Designing an antibody Fv against a cyanobacterial propeller domain protein

The target was a two-component regulator propeller domain-containing protein from Cyanophyceae, possibly a single domain of it.

Target sequence: MRSLLAINRDESEQVWVGTSQGLYIGNVDNWELIPELENRVITALVWDRNNSSLWVGTDRGLFCLLSQGNSWKINEFNIHNSGLGANRVTALTISTGEHKETKLWVGTPSGLSCYTY

Starting heavy (HC) and light (LC) variable domains, each numbered sequentially: VH: EVQLQESGPSLVKPSQTLSLTCSVTGDFGTKYNWSWIRKFPGNKLEYMGYINSNEGTYYHPSLKSRISITRDTSKNQYYLQLNSVTTEDTATYYCARYPDGYWGQGTSVTVSS VL: DIVLTQSPATLSVTPGDSVSLSCRASQSVYDELHWYQQKSHESPRLLIKYAKTLQSGIPSRFSGSGSGTDFTLSINSVETEDFGMYFCQQNSTLPLTFGGGTKLEIK

The two are predicted to dock like this:
Amino acid sequence: MRSLLAINRDESEQVWVGTSQGLYIGNVDNWELIPELENRVITALVWDRNNSSLWVGTDRGLFCLLSQGNSWKINEFNIHNSGLGANRVTALTISTGEHKETKLWVGTPSGLSCYTY
Amino acid sequence: EVQLQESGPSLVKPSQTLSLTCSVTGDFGTKYNWSWIRKFPGNKLEYMGYINSNEGTYYHPSLKSRISITRDTSKNQYYLQLNSVTTEDTATYYCARYPDGYWGQGTSVTVSS
Amino acid sequence: DIVLTQSPATLSVTPGDSVSLSCRASQSVYDELHWYQQKSHESPRLLIKYAKTLQSGIPSRFSGSGSGTDFTLSINSVETEDFGMYFCQQNSTLPLTFGGGTKLEIK
């Protein structure tokens, strides 16, 4: 199972590859594993350009990778620390609300959640 | 390591409010949820709900109208309040820290006239 | 709610026997299935996390297997200290749910 997302950042293209064994960033010649997501099945990827962050759906939680210069701050969201009803994330998308707020839509087996930030 | 211990009354009359305290020794940090679980006669377990680091709560739908979980970080305690109890609320009540699964020893509560 | 069905309800064995305890979920819980041991008047003790991961301090005679809906806790060469209740718990979907338990007792 693979998910692909290409992002142009600082005039270079970055490619994110979601696999059944984790999340990778790189280009055609060089790939780096995101260690915090090793051995997780990546089910969805969506880029939030306004906040320079990557939302990652997995079989065991939802992750936000927030860009911090040359590194990423990684936050995990699950049934114990958020409003998620289930840990498996099946779908992700971003929309803009009536007041230009960002809405993250999260699909799980237990239903659809919406987070405004 | 963490240790959890339940305390409260062992006998409550029907229609009253059951109030229990969980005292936590060790890491009472904000990265966990703080849960209540009960075991009925006959060994059936029911997850009642939790309070998390952002004061967010989850309550089992069947209990949502009667349950409240709160916490006091200055005392390293969190609390269960279950209103309008009936004999069907007779159970052993446990507090537990998730996701890492540390439980207290349990406290037996009987609801009887 | 996700129903966890444990079998058998009671398992009578002689120390030294090897046993397997079953837990079946009404829908997939992926690998988010944990196993606990509870002896009389004690706190439940976490044995296995995520179906297969043995917890620190738990003897290597305990092991877990399975994914999705069918899970097994195995004990190789049961010791006298192993008798008690065993239950599974799913951590995939709220509300968290528990199996009805298997009592492991001396024959």
């Amino acid at each position: 199972m693979r998910s692909l997302l290409a992002i142009n950042r600082d005039e270079s293209e970055q490619v994110w590859v979601g696999t059944s064994q984790g999340l990778y960033i790189g280009n055609v010649d060089n790939w780096e594993l995101i260690p915090e997501l090793e051995n997780r099945v990546i089910t969805a990827l969506v880029w939030d350009r306004n906040n320079s962050s990557l939302w990652v759906g997995t079989d065991r939680g939802l992750f936000c990778l927030l860009s911090q210069g040359n590194s990423w701050k990684i936050n995990e969201f699950n049934i114990h620390n958020s409003g998620l009803g289930a840990n498996r994330v099946t779908a992700l998308t971003i929309s803009t609300g009536e007041h230009k707020e960002t809405k993250l839509w999260v699909g799980t087996p237990s239903g659809l959640s919406c987070y405004t930030y | 390591e963490v240790q959890l211990q339940e305390s409260g009354p062992s006998l409550v009359k029907p229609s009253q409010t059951l109030s229990l305290t969980c005292s936590v020794t060790g890491d009472f940090g904000t990265k966990y949820n703080w849960s209540w679980i009960r075991k009925f006669p006959g060994n059936k377990l029911e997850y009642m709900g939790y309070i998390n680091s952002n004061e967010g709560t989850y309550y089992h739908p069947s209990l949502k109208s009667r349950i409240s979980i709160t916490r006091d970080t200055s005392k390293n305690q969190y609390y269960l309040q279950l209103n309008s109890v009936t004999t069907e609320d007779t159970a052993t009540y446990y507090c537990a820290r998730y996701p890492d699964g540390y439980w207290g020893q349990g406290t037996s509560v009987t609801v009887s006239s | 709610d996700i129903v966890l069905t444990q079998s058998p309800a009671t398992l009578s064995v002689t120390p030294g026997d090897s046993v397997s305890l079953s837990c079946r979920a009404s829908q997939s819980v992926y690998d988010e299935l944990h196993w606990y041991q509870q002896k009389s008047h004690e706190s439940p003790r976490l044995l296995i996390k995520y179906a297969k991961t043995l917890q620190s301090g738990i003897p290597s005679r305990f092991s877990g297997s399975g994914s999705g809906t069918d899970f097994t806790l195995s004990i190789n060469s049961v010791e006298t200290e192993d008798f008690g209740m065993y239950f599974c718990q799913q951590n995939s979907t709220l509300p968290l749910t528990f199996g009805g338990g298997t009592k492991l007792e001396i024959k």

Every structure and binding effect here was predicted by computation, and none was measured.

Round 1. For tyrosine in place of HC Pro99 together with histidine in place of LC Thr93, the model expected binding to fall sharply. In the starting design, Pro99 of CDR-H3 lay against target His80, and Thr93 of CDR-L3 against target Ala86. The variant could not be placed reliably on the target. Either new ring might have crowded its site, but their effects could not be separated, and both were dropped.

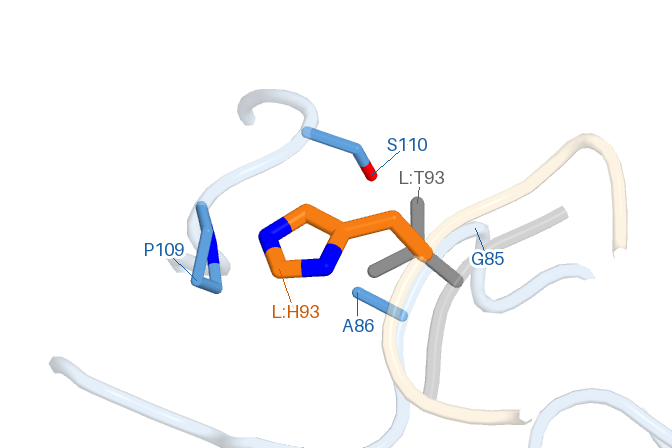
Histidine in place of LC Thr93, overlaid on the earlier pose near target Ala86, Pro109 and Ser110, with the old side chain gray, the new one orange and the target blue. Here and below, any dashes link polar atoms that lie close in one sampled model; some don't hold up in repeat predictions, and the text doesn't count them.

Round 2. What arginine in place of LC Glu32 did to predicted binding, relative to the running best, was reduce it greatly. This CDR-L1 glutamate had hydrogen-bonded to target Asn87 and rested against both it and target Arg60. No dependable pose emerged. Reversing the charge beside an arginine probably introduced repulsion while removing a good hydrogen-bond acceptor.

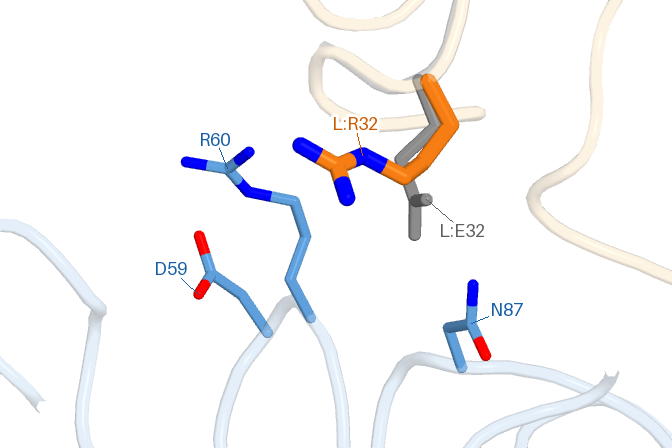
Arginine in place of LC Glu32, overlaid on the earlier pose near target Asp59, Arg60 and Asn87.

Round 3. Seemingly, with histidine in place of HC Asn33 and glycine in place of HC Pro99, modelled affinity was far lower than that of the running best. Both original residues had touched target His80, and Asn33, in CDR-H1, had also hydrogen-bonded to it. The variant's position was uncertain. Histidine may have been too bulky, or glycine may have loosened a loop that proline had held stiff.

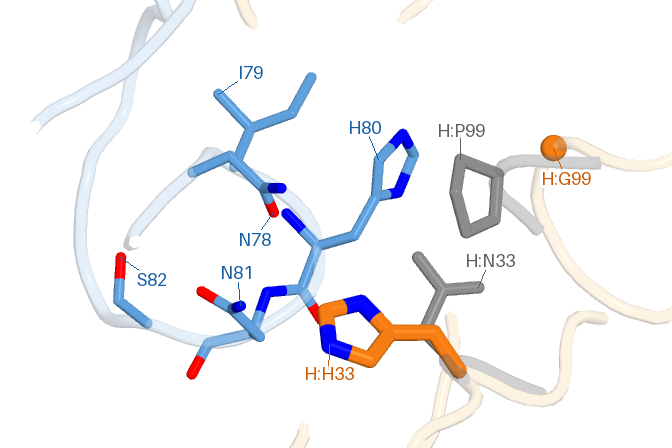
Histidine in place of HC Asn33 and glycine in place of HC Pro99, overlaid on the earlier pose around target Ile79, His80 and Asn81.

Round 4. Asparagine in place of LC Leu94 gave a binder predicted to be much looser than the running best. This CDR-L3 leucine had leaned on target Ile79 while its backbone hydrogen-bonded to that of target Gly85. The model found no convincing arrangement for the variant. Asparagine is close to leucine in size but polar, so it presumably made a poor partner for the oily isoleucine.

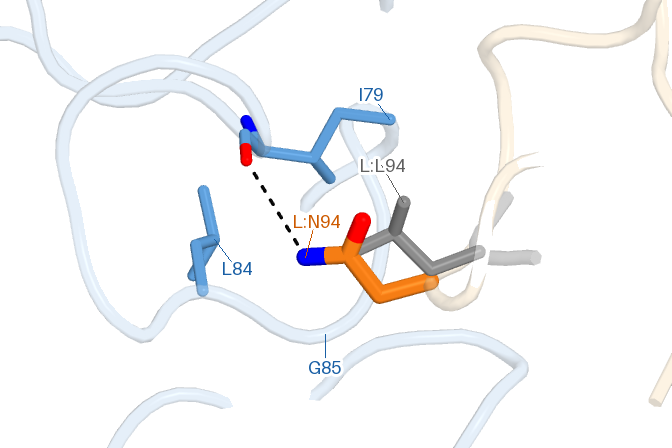
Asparagine in place of LC Leu94, with target Ile79, Leu84 and Gly85.

Round 5. For valine in place of LC Leu94, the model expected binding to fall steeply, and again it offered no trustworthy pose. Valine is hydrophobic, but shorter than leucine and branched nearer the backbone. It may have failed to reach target Ile79 or disturbed the backbone bond to target Gly85. The position appeared to need shape as well as hydrophobicity.

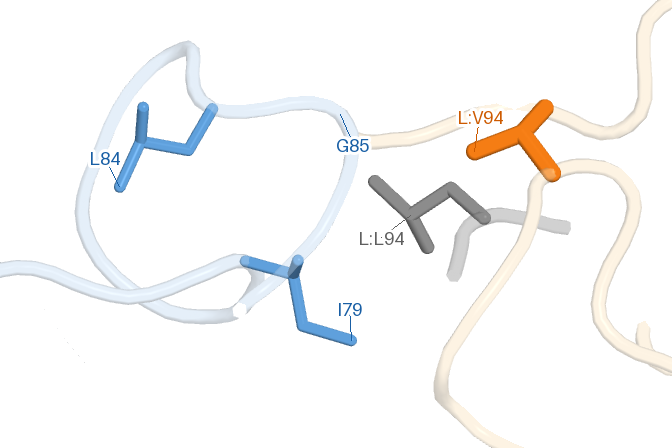
Valine in place of LC Leu94, overlaid on the earlier pose near target Ile79, Leu84 and Gly85.

Round 6. What serine in place of HC Asn33 did to predicted binding was improve it. Like asparagine, serine both touched and hydrogen-bonded to target His80. Nearby in CDR-H2, HC Asn52 gained a hydrogen bond to the His80 backbone, while HC Tyr50 lost one to the backbone of target Ser82. The smaller side chain may have let the histidine settle more comfortably without giving up its polar partner. This variant became the running best.

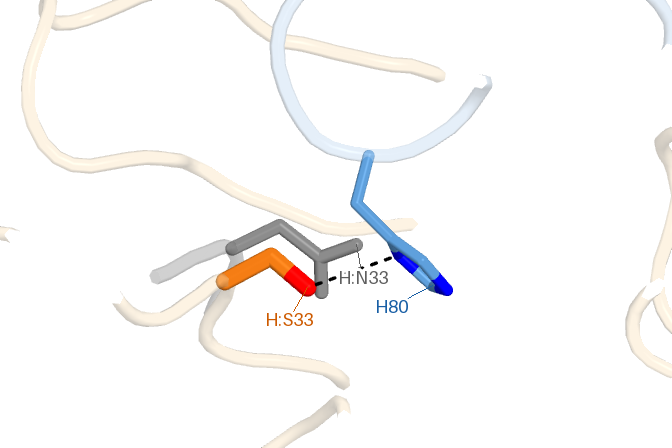
Serine in place of HC Asn33, with target His80.

Round 7. With glycine in place of HC Ser33, computed affinity seemed far lower than that of the running best. The contacts with target His80 could no longer be assessed, because the pose was unreliable. Glycine has no side chain to offer a hydrogen bond and makes a loop more flexible, so smallness alone was apparently not enough.

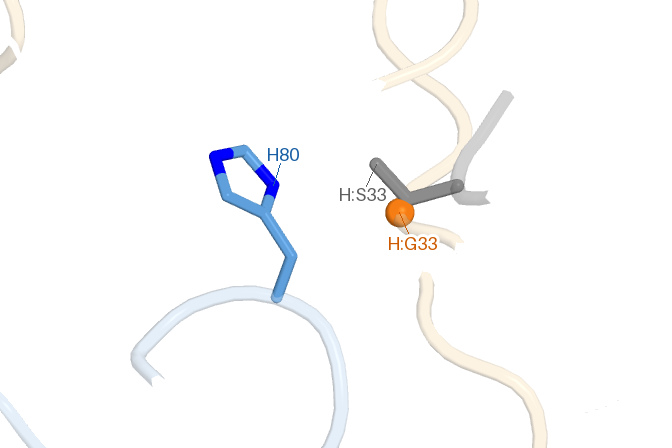
Glycine in place of HC Ser33, with target His80.

Round 8. Aspartate in place of HC Ser33 was predicted to leave the binder much looser than the running best, with no settled position on the target. Aspartate can accept hydrogen bonds, but it ordinarily cannot donate them, and its charge is costly to bury. Since both serine and asparagine had bonded to target His80, the site seemed to prefer a compact, neutral, polar group. Ser33 stayed.

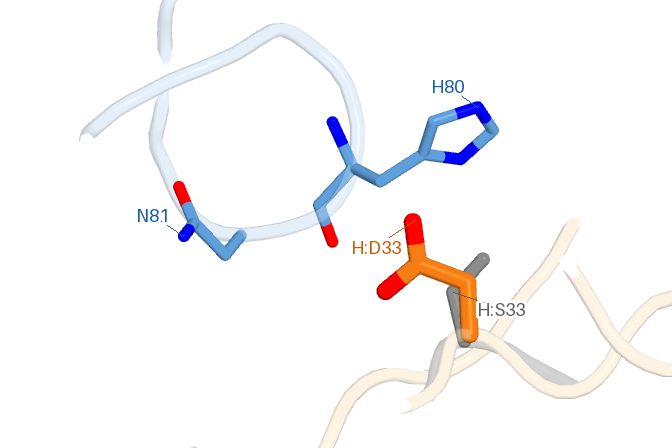
Aspartate in place of HC Ser33, overlaid on the earlier pose near target His80 and Asn81.

Round 9. For serine in place of HC Tyr98 together with tyrosine in place of LC Asn91, the model expected binding to fall. In CDR-H3, Ser98 still touched target His80, as the tyrosine had. In CDR-L3, Tyr91 kept the backbone hydrogen bond to target Asn87 but merely rested against His80, to which asparagine had hydrogen-bonded. HC Asn52 picked up contact with target Asn81. The lost bond or the missing ring at HC 98 could each have explained the decline, and neither replacement was kept.

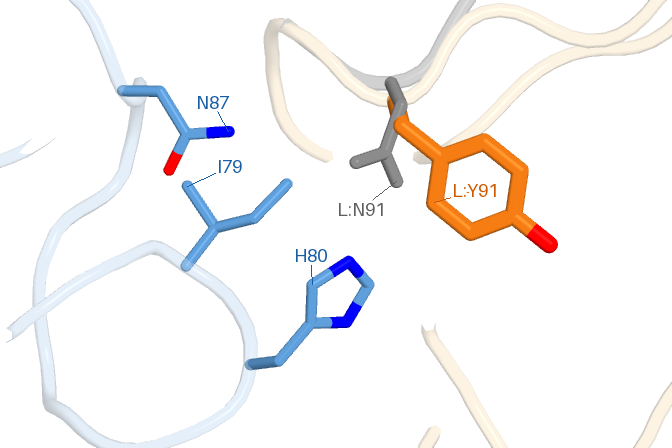
Tyrosine in place of LC Asn91, with target Ile79, His80 and Asn87.

Round 10. What leucines in place of both LC Asn91 and LC Ser92 did to predicted binding was reduce it severely. Leu91 lost the hydrogen bonds to target His80 and Asn87 and only grazed target Ile79 and Asn87. Leu92 kept serine's backbone bond to Asn87 and added contact with target Ala86. Elsewhere, HC Tyr98 gained a hydrogen bond to Asn87 and LC Tyr30 reached target Pro109, but LC Glu32 lost its hold on target Arg60 and Asn87. The added packing apparently could not make up for a disrupted polar network.

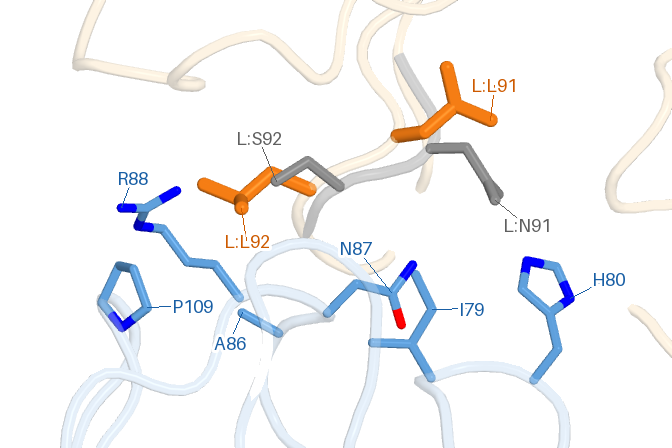
Leucines in place of LC Asn91 and Ser92, with target Ile79, His80, Ala86 and Asn87.

Round 11. Seemingly, glycine in place of LC Leu94 put modelled affinity far below that of the running best, and the pose was again in doubt. Glycine could in principle still bond to the backbone of target Gly85, but it left nothing to cover target Ile79. Alongside asparagine and valine, this suggested that the leucine side chain helped hold the backbone pairing in position.

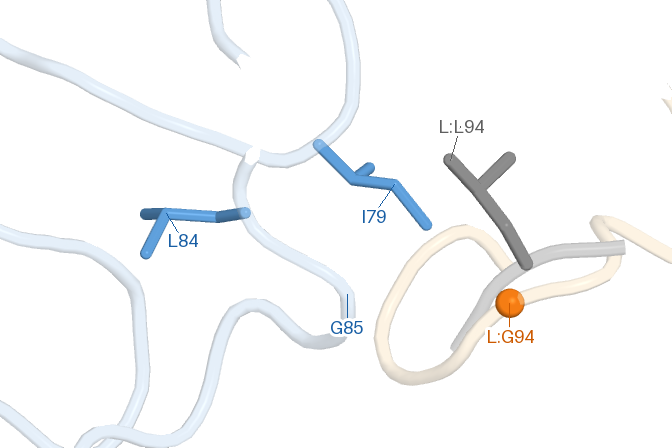
Glycine in place of LC Leu94, with target Ile79, Leu84 and Gly85.

Round 12. Arginines in place of both HC Asn52 and LC Ser92 gave a binder predicted to be far looser than the running best. Asn52 had hydrogen-bonded to the backbone of target His80, and the backbone of Ser92 to that of target Asn87. No credible pose was found. Either long side chain might have been hard to accommodate, and Arg92 would have brought positive charge toward target Arg60 and Arg88. Which mattered more was unresolved.

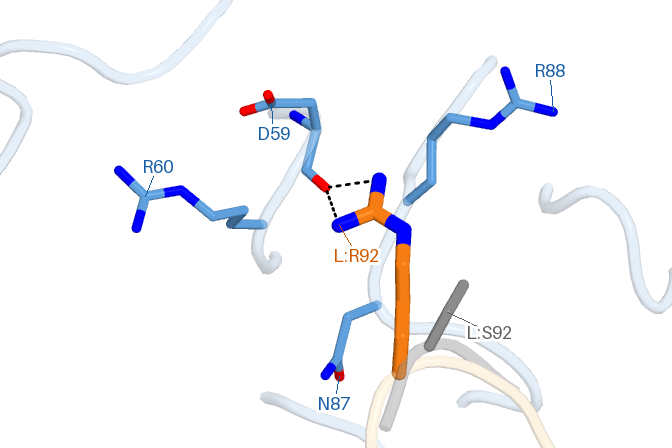
Arginine in place of LC Ser92, with target Asp59, Arg60, Asn87 and Arg88.

Round 13. For tyrosine in place of LC Asp31, the model expected binding to hold about level. This CDR-L1 aspartate had formed a salt bridge with target Arg60, but had also sat near the like charge of target Asp59. Tyrosine made no lasting contact. LC Tyr50 lost touch with Arg60, while HC Tyr50 regained its bond to the target Ser82 backbone. Losing an attraction and a repulsion together may have roughly cancelled out. The running best kept Asp31.

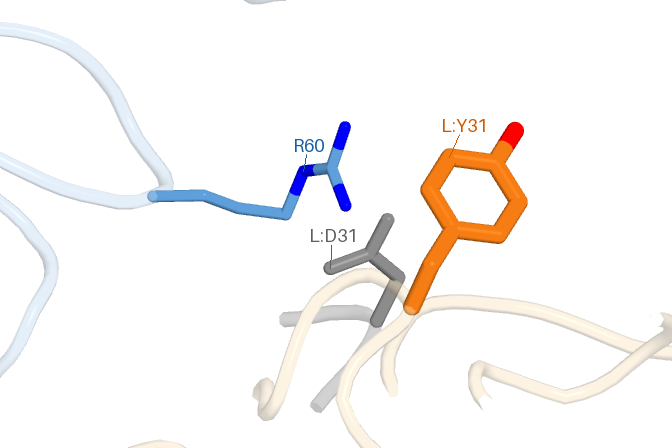
Tyrosine in place of LC Asp31, with target Arg60.

Round 14. What leucine in place of HC Tyr50 and asparagine in place of LC Asp31 together did to predicted binding was improve it. Tyr50 had lain against target Ile79 and His80 and hydrogen-bonded to the Ile79 backbone, whereas leucine just brushed them. Asn31 touched and hydrogen-bonded to target Arg60 without placing a negative charge near target Asp59. LC Asn91 gained packing against His80, although HC Asn52 lost its bond to the His80 backbone and LC Tyr50 left Arg60. Relieving repulsion while keeping a polar contact was a plausible benefit, but neither replacement was tested alone. Both entered the running best.

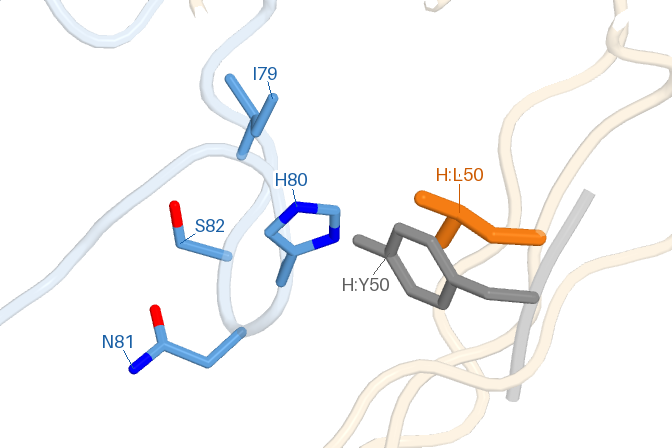
Leucine in place of HC Tyr50, with target Ile79, His80, Asn81 and Ser82.

Round 15. With valine in place of HC Pro99, computed affinity seemed lower than that of the running best. Proline had sat against target His80, but valine scarcely reached it. Proline's ring restrains the backbone, which may have held CDR-H3 against the histidine. That reading also fitted the tyrosine and glycine variants, although each had carried a second replacement. Pro99 stayed.

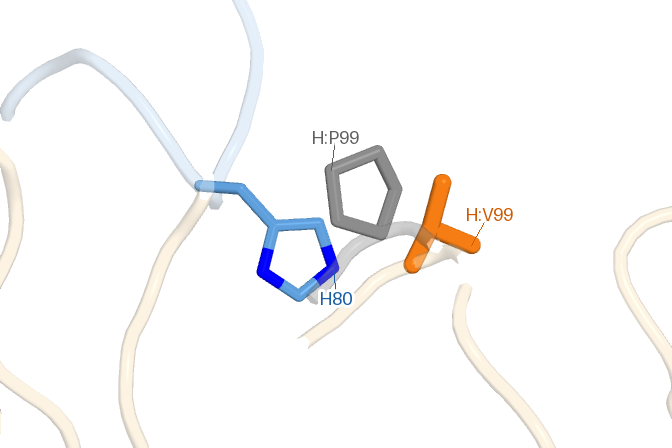
Valine in place of HC Pro99, with target His80.

Round 16. Methionine in place of LC Thr93 gave a binder predicted to be tighter than the running best. Threonine had touched only target Ala86, whereas methionine kept that contact and extended to target Pro109 and Ser110. Its long, flexible, nonpolar side chain probably suited this patch, and the gain came even though LC Asn31 lost contact with target Arg60. The replacement was kept.

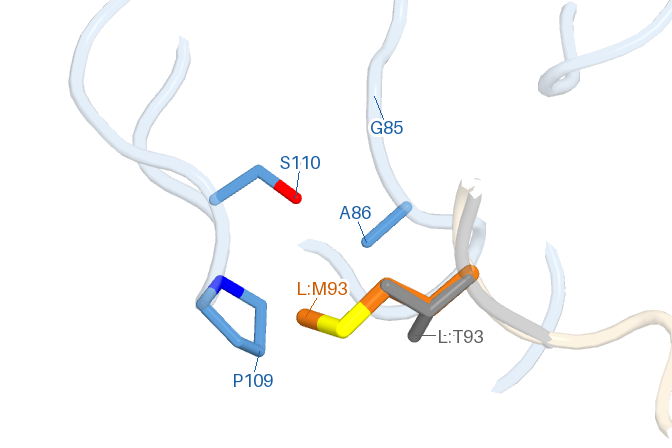
Methionine in place of LC Thr93, with target Gly85, Ala86, Pro109 and Ser110.

The best design overall carried HC Ser33, HC Leu50, LC Asn31 and LC Met93. It was predicted to bind far better than the starting design, with a confidently modelled interface.

Final sequences: VH: EVQLQESGPSLVKPSQTLSLTCSVTGDFGTKYSWSWIRKFPGNKLEYMGLINSNEGTYYHPSLKSRISITRDTSKNQYYLQLNSVTTEDTATYYCARYPDGYWGQGTSVTVSS VL: DIVLTQSPATLSVTPGDSVSLSCRASQSVYNELHWYQQKSHESPRLLIKYAKTLQSGIPSRFSGSGSGTDFTLSINSVETEDFGMYFCQQNSMLPLTFGGGTKLEIK

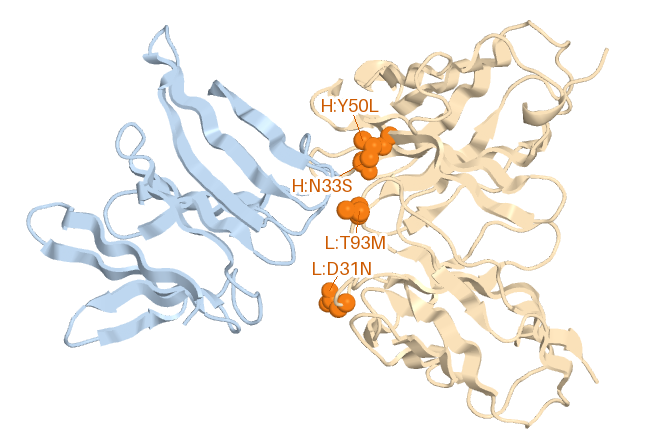
The whole final complex, with the target pale blue, the binder pale orange and the side chains that differ from the start as orange spheres.

The predictions favored a binder that surrounded target His80, with neutral hydrogen-bonding side chains at HC Ser33 and LC Asn91 and packing from HC Tyr98 and Pro99. Glycine or aspartate at HC 33 and valine at HC 99 were disfavored, while the evidence for Asn91 and Tyr98 came only from paired replacements.

Along target Gly85 to Asn87, they favored backbone hydrogen bonds from LC 91, 92 and 94. Beside these, LC 94 needed leucine against target Ile79, with shorter or polar substitutes best avoided, and LC 93 benefited from a long nonpolar side chain reaching target Pro109 and Ser110.

Around target Arg60 and Arg88, they favored LC Tyr30, which touched both and hydrogen-bonded to Arg88 but was never varied, and LC Glu32, which bonded to target Asn87. The salt bridge from LC 31 and the tyrosine at HC 50 appeared dispensable. Variants that added positive charge near these target arginines, or gave up the side-chain hydrogen bonds to target His80, were all predicted to bind less well.